# Mutating a minibinder against 11050_t:CDS:1

A glutamate stands out in the middle of this binding site, a negative charge on a helix lined largely with leucines and isoleucines. Beside that helix lie strands and an N-terminal loop. The target is 11050_t:CDS:1, from Mucoromycota, possibly just one domain of it, and its partner is an 81-residue minibinder. All structures and binding effects here are computed predictions, not experimental measurements.

Target sequence: MEGLKAVTVTDRDGVILIKSVSNDVSQRVLEPALSTTFAVISDQASKLGLKKNKSIVSLFGIFQIVQFNHTPLITTLVADSDSNTGVLLDLGDELKEITDIISSALSDRQVI

Starting binder: SSERKSFMKIILKLAAKAILRAAKRLAGDFDFDYDDLDIDSEDDFEEFLEEIAKRNPSLKPIVEPIRRAFKRMSRLIERAQ

Backbone model:
């Protein structure tokens, strides 16, 4: 089986803002630890002197997780391990336009 | 295929939920429950976008970028097949 199983958009504490999850994936993809772990690893990677880390790909036996630094938000894609990683990375780039709209909408009421 | 349809369904629902969340923050008078969305196809999604823009013209600046992003994502998924 090939394909995207879940997409979440969270803040850095892992609080879910929006999600789309298939019926055949573990509820564990919704756990805050998935995003908080990314935030820690991304911050450490950014200390390498190569500028801000943009994304991390984690390959497991049955699935892969592709996460994006969509500051101030974190976007997480969970897909079958044999999914095309390049397509997942390109999807994240397109999803940034959507996550930017969300973050802008959330902050407009704060500042006025 | 059924796998492509499942892939697209996840993206369709995410894009719709993004619009509804933004609409709730900006307008405050919009539809209430993301989980009640019955969006299973690209045609359903287009109908949803038209209905939102019709009911709330002030949301058009949010709807159009999401429509464009969705179309690009759909094309990416098609090319991967």
């Amino acid at each position: 089986m090939e394909g995207l199983k879940a997409v979440t958009v969270t803040d850095r504490d892992g609080v879910i803002l929006i999600k789309s999850v298939s019926n055949d994936v573990s509820q564990r993809v919704l756990e805050p630890a998935l995003s908080t772990t990314f935030a820690v690893i991304s911050d450490q990677a950014s200390k390498l002197g190569l500028k801000k880390n943009k994304s991390i790909v984690s390959l497991f036996g049955i699935f892969q997780i592709v996460q994006f630094n969509h500051t101030p938000l974190i976007t997480t894609l969970v897909a079958d391990s044999d999914s095309n990683t390049g397509v997942l990375l390109d999807l994240g780039d397109e999803l940034k336009e959507i996550t930017d709209i969300i973050s802008s909408a959330l902050s407009d009421r704060q500042v006025i | 295929s059924s796998e492509r349809k499942s892939f697209m369904k996840i993206i369709l629902k995410l894009a719709a939920k993004a619009i509804l969340r933004a609409a709730k923050r900006l307008a405050g008078d919009f539809d209430f429950d993301y989980d009640d969305l019955d969006i299973d196809s690209e045609d359903d999604f287009e109908e949803f976008l038209e209905e939102i823009a019709k009911r709330n013209p002030s949301l058009k600046p949010i709807v159009e970028p999401i429509r464009r992003a969705f179309k690009r994502m759909s094309r990416l998924i098609e090319r991967a097949q």

The binder lays helix 1 along the target's loop and strands, and helix 3 against the helix bearing that glutamate, Glu94. Each trial mutates the binder and is compared with the running best, initially the starting design.

## Trial 1: E3T, A22G and R72Y

In helix 1, binder Glu3 rests on target Met1, and binder Ala22 grazes target Ile101 and Ala105. In helix 3, Arg72 forms salt bridges with target Glu94 and Glu97. Predicted binding is weaker with the three mutations, and no reliable pose emerges. Tyrosine cannot supply arginine's charge, a plausible cost, though the effects cannot be separated.

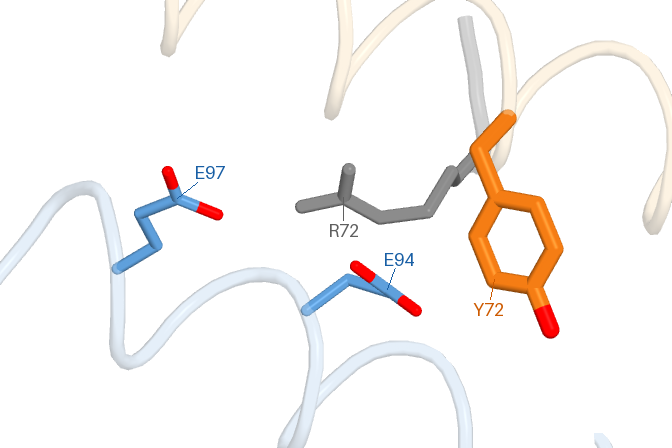
R72Y near target Glu94 and Glu97, with the variant laid onto the earlier pose, the old side chain gray, the new one orange and target residues blue. The close-ups each come from a single predicted structure, whose polar contacts are dashed; a bond that most other predictions lack is treated as absent in the text.

## Trial 2: A80S

Binder Ala80, just past helix 3, sits against target Val87. Serine here is predicted to weaken binding. The variant cannot be placed with confidence; perhaps a hydroxyl is poorly accommodated beside the nonpolar valine.

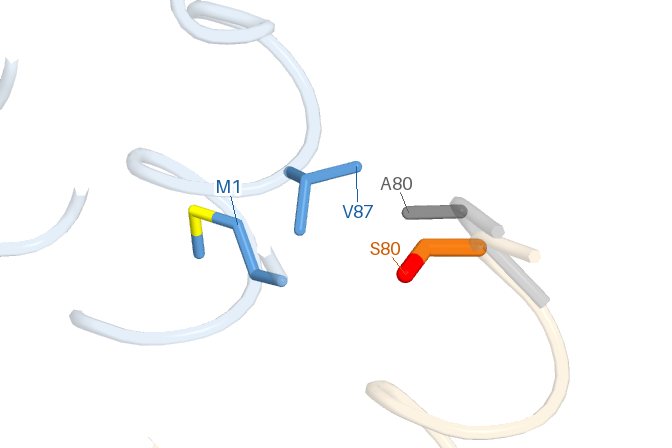
A80S with target Met1 and Val87.

## Trial 3: F7W, I10S and P65R

Binder Phe7 contacts target Gly3, Leu4, Leu88 and Leu91. Binder Ile10 meets target Leu4, Lys5 and Ser20, with a backbone hydrogen bond to the serine, while Pro65 in helix 3 skims target Glu97 and Ile101. Predicted binding is about the same.

Binder Trp7 keeps the leucine contacts and reaches target Val87, and Arg65 pairs with target Glu97, but Ser10 makes only glancing contact. Gains and losses may cancel.

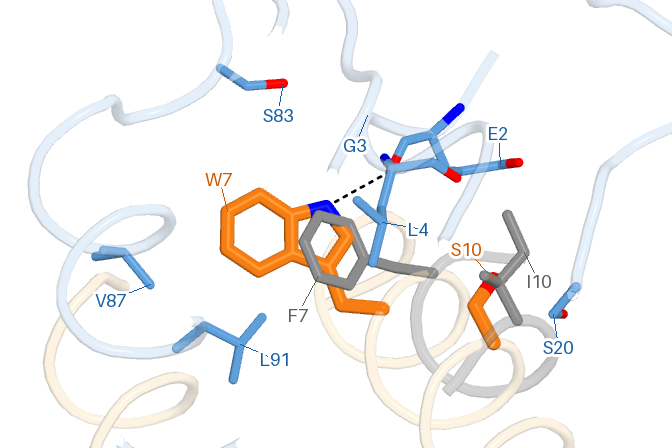
F7W and I10S with target Leu4, Ser20, Val87 and Leu91.

## Trial 4: F7I, I11L and K13N

These mutations all fall in helix 1. Phe7 lies between the target's N-terminal loop and its Leu88 and Leu91, Ile11 leans on target Leu4, and Lys13 brushes target Ser20. The variant is expected to be a much stronger binder and becomes the running best.

Binder Ile7 now contacts target Glu2 and Leu4, Leu11 stays on Leu4, and Asn13 remains peripheral. Binder Lys17 gains packing against target Ile18. Reshaping the side chains around Leu4 may seat the helix better, but no single mutation can take the credit.

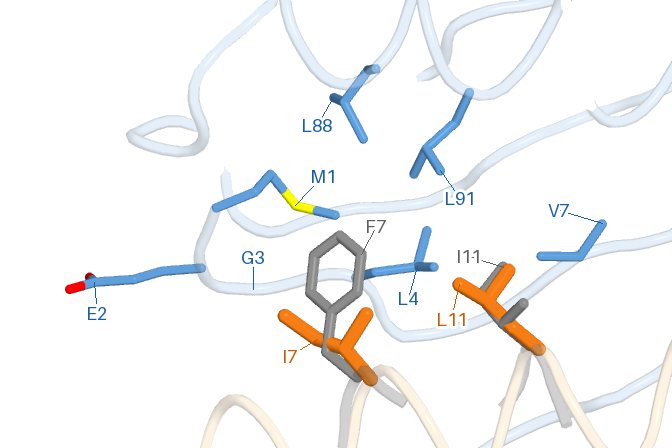
F7I and I11L with target Glu2, Leu4, Leu88 and Leu91.

## Trial 5: L76Y

Binder Leu76, in helix 3, lies against target Asp90 and Leu91. With tyrosine, predicted binding is much weaker. The ring contacts target Val87 and hydrogen-bonds to Asp90 but leaves Leu91, and binder Ala80 loses Val87. An exposed hydrogen bond, which competes with water, probably cannot repay the lost nonpolar packing.

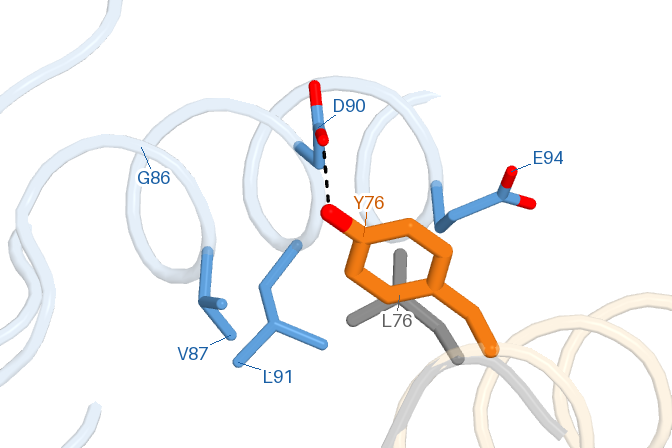
L76Y with target Val87, Asp90 and Leu91.

## Trial 6: A80V

Valine adds two methyl groups to binder Ala80, the neighbor of target Val87. This is predicted to weaken binding greatly. Val80 keeps that contact and adds target Met1, while farther away binder Arg21 loses its hydrogen bond to the backbone of target Leu17. The local contacts do not explain so large a drop.

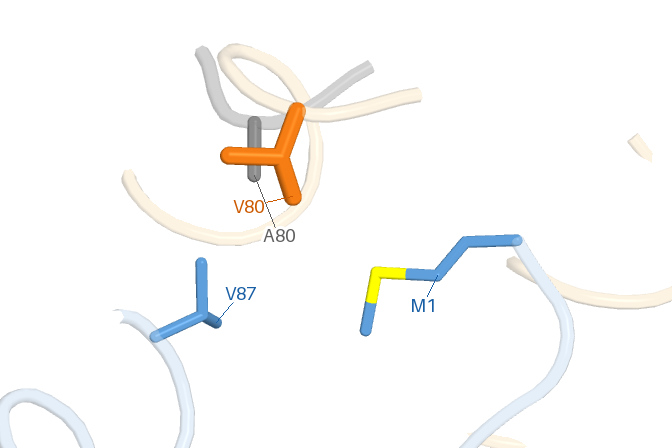
A80V with target Met1 and Val87.

## Trial 7: L11A

Binder Leu11 rests on target Leu4. Trimmed to alanine, it gives what is expected to be a much weaker binder, with no dependable pose. Isoleucine and leucine both reach Leu4, so a lone methyl probably leaves a gap at the interface or within the binder.

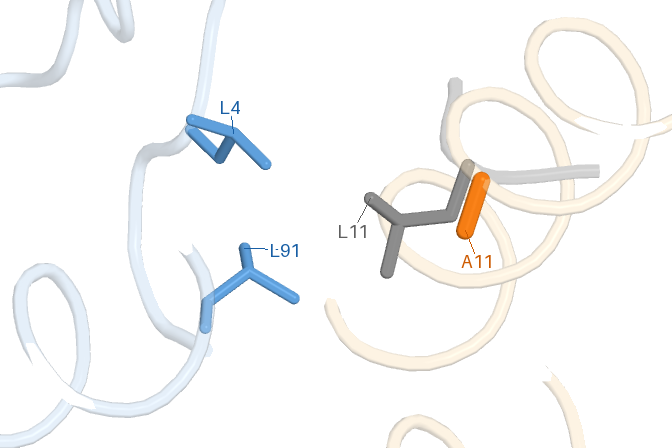
L11A with target Leu4 and Leu91.

## Trial 8: R25K and Y34E

Binder Arg25, in helix 1, touches target Leu106 near the like-charged Arg109. Binder Tyr34, in a loop, contacts target Ile18 and hydrogen-bonds to the backbone of Lys19. Predicted binding is much weaker for the pair.

Lys25 still packs, against target Ala105 and Leu106, but Glu34 finds no lasting contact, and binder Leu26 loses target Ala105. Losing the tyrosine's hold on the strand is a likely contributor.

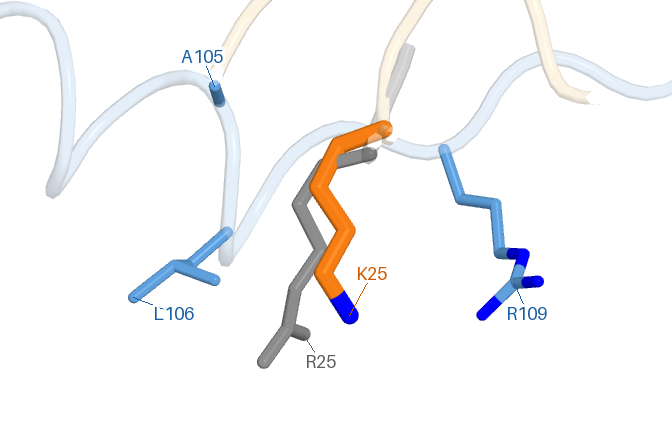
R25K with target Ala105, Leu106 and Arg109.

## Trial 9: A69K and L76R

Two positive charges enter helix 3, where Ala69 touches target Glu97 and Ile98, and Leu76 touches target Asp90 and Leu91. Together they are predicted to weaken binding sharply.

Lys69 forms salt bridges with target Glu94 and Glu97, and Arg76 also pairs with Glu94, abandoning Leu91. Binder Arg72 already serves these glutamates, so extra charges may crowd one another while nonpolar contact is lost.

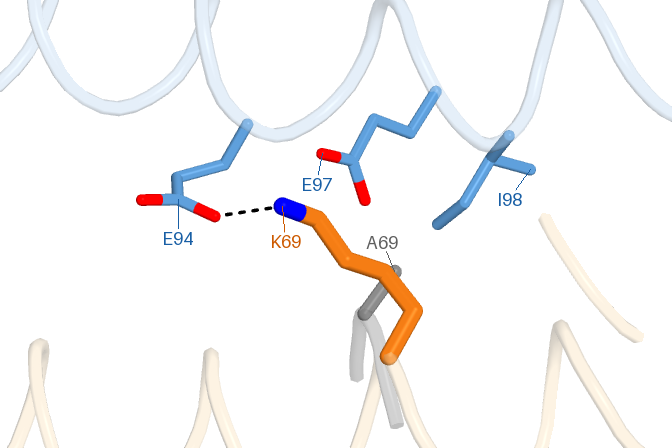
A69K with target Glu94, Glu97 and Ile98.

## Trial 10: Y34W and L76E

Binder Tyr34 holds target Ile18 and the Lys19 backbone, while Leu76 covers target Asp90 and Leu91. The double mutant is expected to be a much weaker binder. Trp34 only grazes the strand and lacks the hydrogen bond, and Glu76 sits near target Asp90 and Glu94, where repulsion is likely. Either mutation could account for the loss.

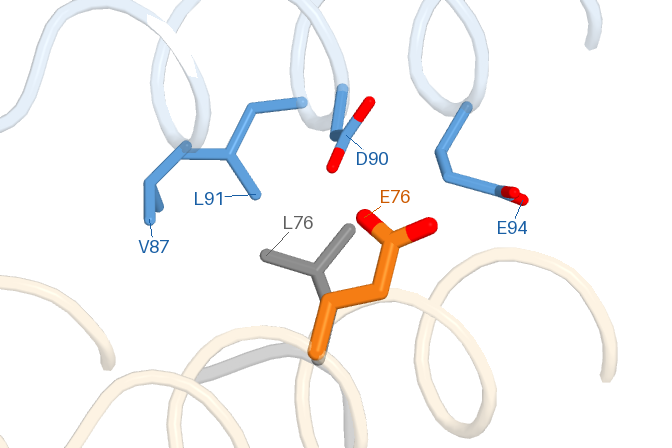
L76E with target Asp90, Leu91 and Glu94.

## Trial 11: L14Y

Binder Leu14, midway along helix 1, nestles against target Val7, Ile18, Lys19 and Ser20. Predicted binding is much weaker with tyrosine, and the pose becomes uncertain. One possibility is that the hydroxyl would be buried among nonpolar side chains without a hydrogen-bonding partner.

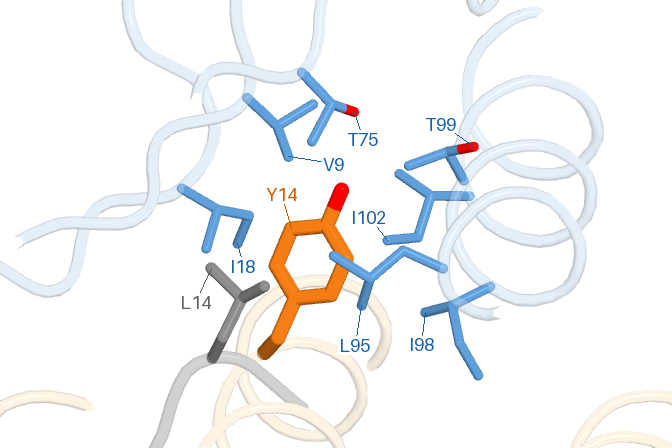
L14Y with target Val9, Ile18, Leu95 and Ile98.

## Trial 12: Y34F

This mutation removes just the hydroxyl from binder Tyr34, which packs against target Ile18 and bonds to the Lys19 backbone. It is predicted to weaken binding. Phe34 keeps no persistent contact with the target, suggesting that the hydrogen bond holds the ring in place. That also fits the glutamate and tryptophan variants.

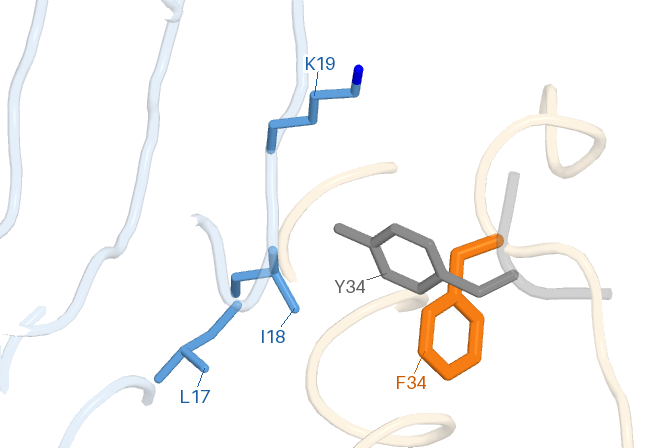
Y34F with target Leu17, Ile18 and Lys19.

## Trial 13: A18V, P65N and A80W

Binder Ala18 in helix 1 touches target Ile102, Pro65 touches target Ile101, and Ala80 touches target Val87. The three mutations leave predicted binding essentially unchanged.

Binder Val18 shifts to target Ile18, Ile98 and Ile101, while Asn65 loses steady contact. Trp80 spreads over the target's N-terminal loop, Ser83, Val87 and Leu88. Its broad packing may offset losses elsewhere, and it argues against a simple size limit at position 80.

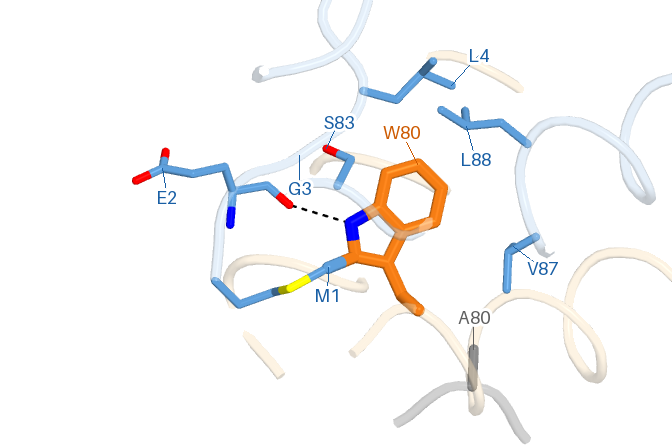
A80W with target Met1, Leu4, Val87 and Leu88.

## Trial 14: L76I

Binder Leu76, against target Asp90 and Leu91, is exchanged for its isomer. Predicted binding is stronger, and the variant becomes the running best. Ile76 has the same partners, so the contacts alone do not explain the gain. Unlike tyrosine, arginine and glutamate, it preserves packing on Leu91, and its branching may fit more snugly.

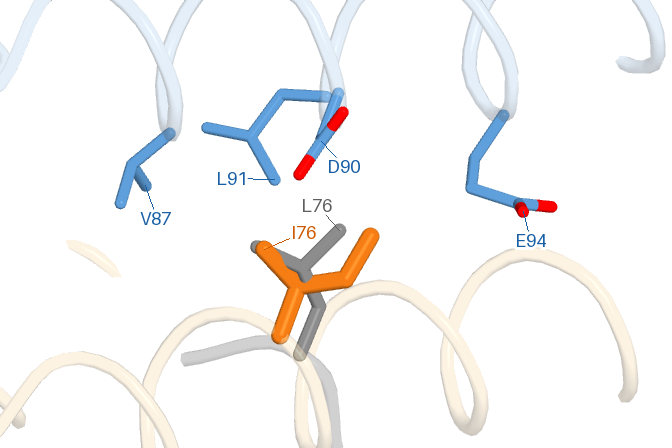
L76I with target Val87, Asp90, Leu91 and Glu94.

## Trial 15: E3Q

Binder Glu3 lies against target Met1 and Glu2. Removing its charge makes little difference to predicted binding. Gln3 keeps only the Glu2 contact, and charge probably matters little at this edge of the interface.

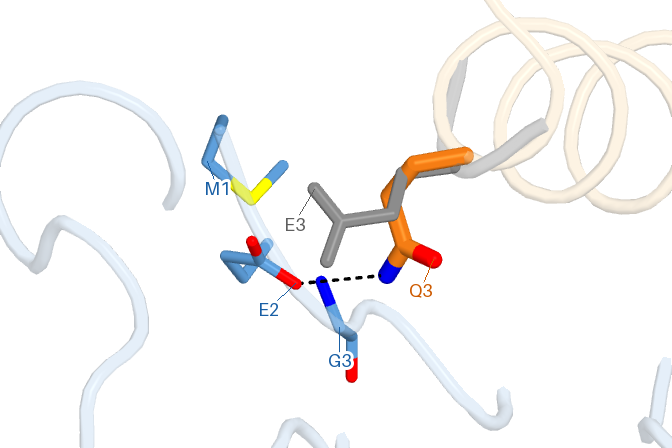
E3Q with target Met1, Glu2 and Gly3.

## Trial 16: I10V and K17R

Binder Ile10 contacts target Leu4, Lys5 and Ser20, with a backbone hydrogen bond to Ser20. Binder Lys17 meets target Ile18 and bonds to the Lys19 backbone. The variant is expected to be a much weaker binder.

Val10 retains only Leu4, and Arg17 merely brushes Lys19. Both hydrogen bonds disappear, which probably loosens helix 1 from the strand, though the responsible mutation is unclear.

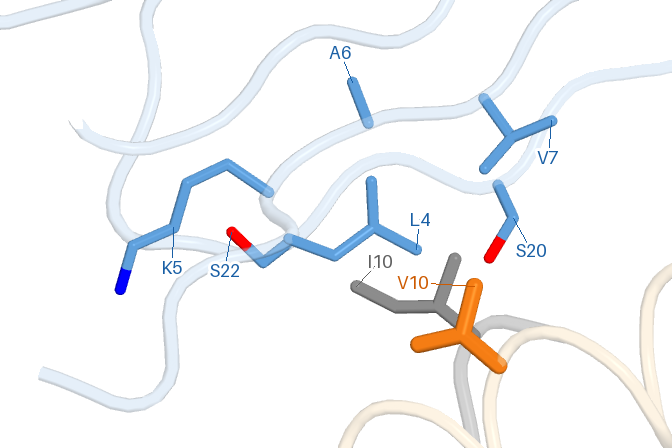
I10V with target Leu4, Lys5 and Ser20.

## Trial 17: R21L and A22G

In helix 1, Arg21 lies on target Ile18, and Ala22 skims target Ile101 and Ala105. Predicted binding stays about level. Leu21 keeps Ile18 and adds target Ile102, while Gly22 hardly meets Ala105. Position 21 seems not to need a charge, though glycine's low helix propensity could mask a benefit.

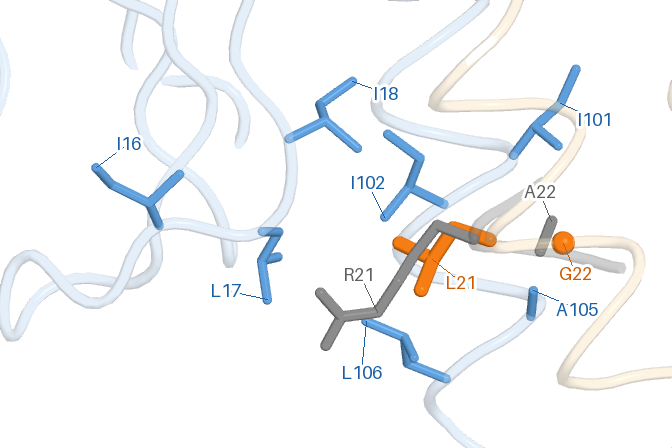
R21L and A22G with target Ile18, Ile101, Ile102 and Ala105.

## Trial 18: L14F and R21V

Binder Leu14 contacts target Val7, Ile18, Lys19 and Ser20, and binder Arg21 also rests on Ile18. The pair is predicted to strengthen binding and is carried forward as the running best.

Phe14 keeps target Val7 and Ile18 and reaches Val9, Leu95 and Ile98, spanning strands and helix. Binder Val21 settles on target Ile102. The ring probably fills a nonpolar pocket, which would implicate tyrosine's hydroxyl in trial 11, although Val21 may share the credit.

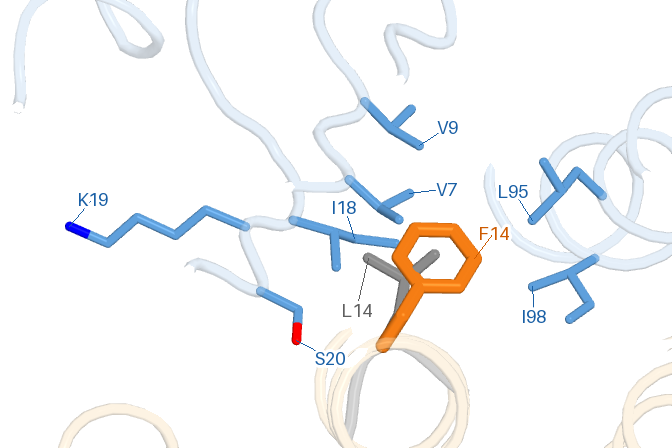
L14F with target Val7, Val9, Ile18, Leu95 and Ile98.

## Trial 19: I10V and P65R

Binder Ile10 touches target Leu4, Lys5, Val7 and Ser20, and Pro65 rests on target Ile101. Predicted binding is much the same, so neither mutation is kept.

Val10 packs against target Leu4, Ala6 and Ser20 and retains the backbone hydrogen bond, while Arg65 keeps Ile101 and pairs with target Glu97. Valine's tolerance here casts suspicion on K17R in trial 16, though the surrounding residues differ.

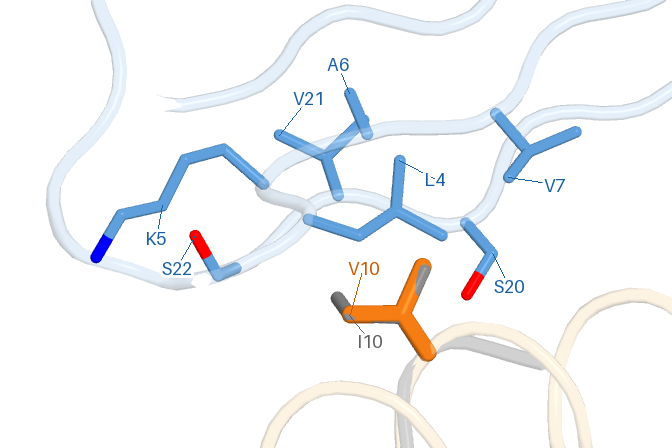
I10V with target Leu4, Ala6, Val7 and Ser20.

## The overall best design

The design from trial 18 carries F7I, I11L, K13N, L14F, R21V and L76I. Its interface is modelled with confidence, and it is expected to be a much stronger binder than the starting design.

Final binder: SSERKSIMKILLNFAAKAILVAAKRLAGDFDFDYDDLDIDSEDDFEEFLEEIAKRNPSLKPIVEPIRRAFKRMSRIIERAQ

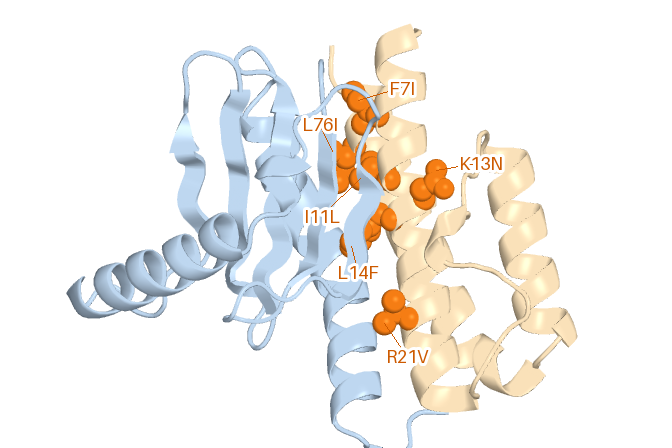
The final complex, with the target pale blue, the binder pale orange and side chains that differ from the start as orange spheres.

## What this target wants from a binder

The predictions favor well-fitted nonpolar side chains at the core. These are binder Ile7 and Leu11 on target Leu4, Phe14 between the target's strands and helix, and Ala18 and Val21 on target Ile102. From helix 3, Ile62 and Ile66 cover target Ile101, while Met73, Ile76 and Ile77 gather around target Leu91. Among these choices, only isoleucine at position 76 shows a predicted gain in isolation.

Around that core, the predictions favor keeping binder Tyr34 and Lys17 bonded to the backbone of target Lys19, binder Ile10 against target Ser20, and binder Arg72 beside target Glu94 and Glu97. Binder positions 3 and 65 appear more forgiving.

They disfavor alanine at binder position 11, tyrosine at 14, replacing Tyr34, aromatic or charged residues at 76, and serine or valine at 80. Extra salt bridges bring no predicted gain in the combinations tried, so preserve the nonpolar packing and the hydrogen bonds to the strand first.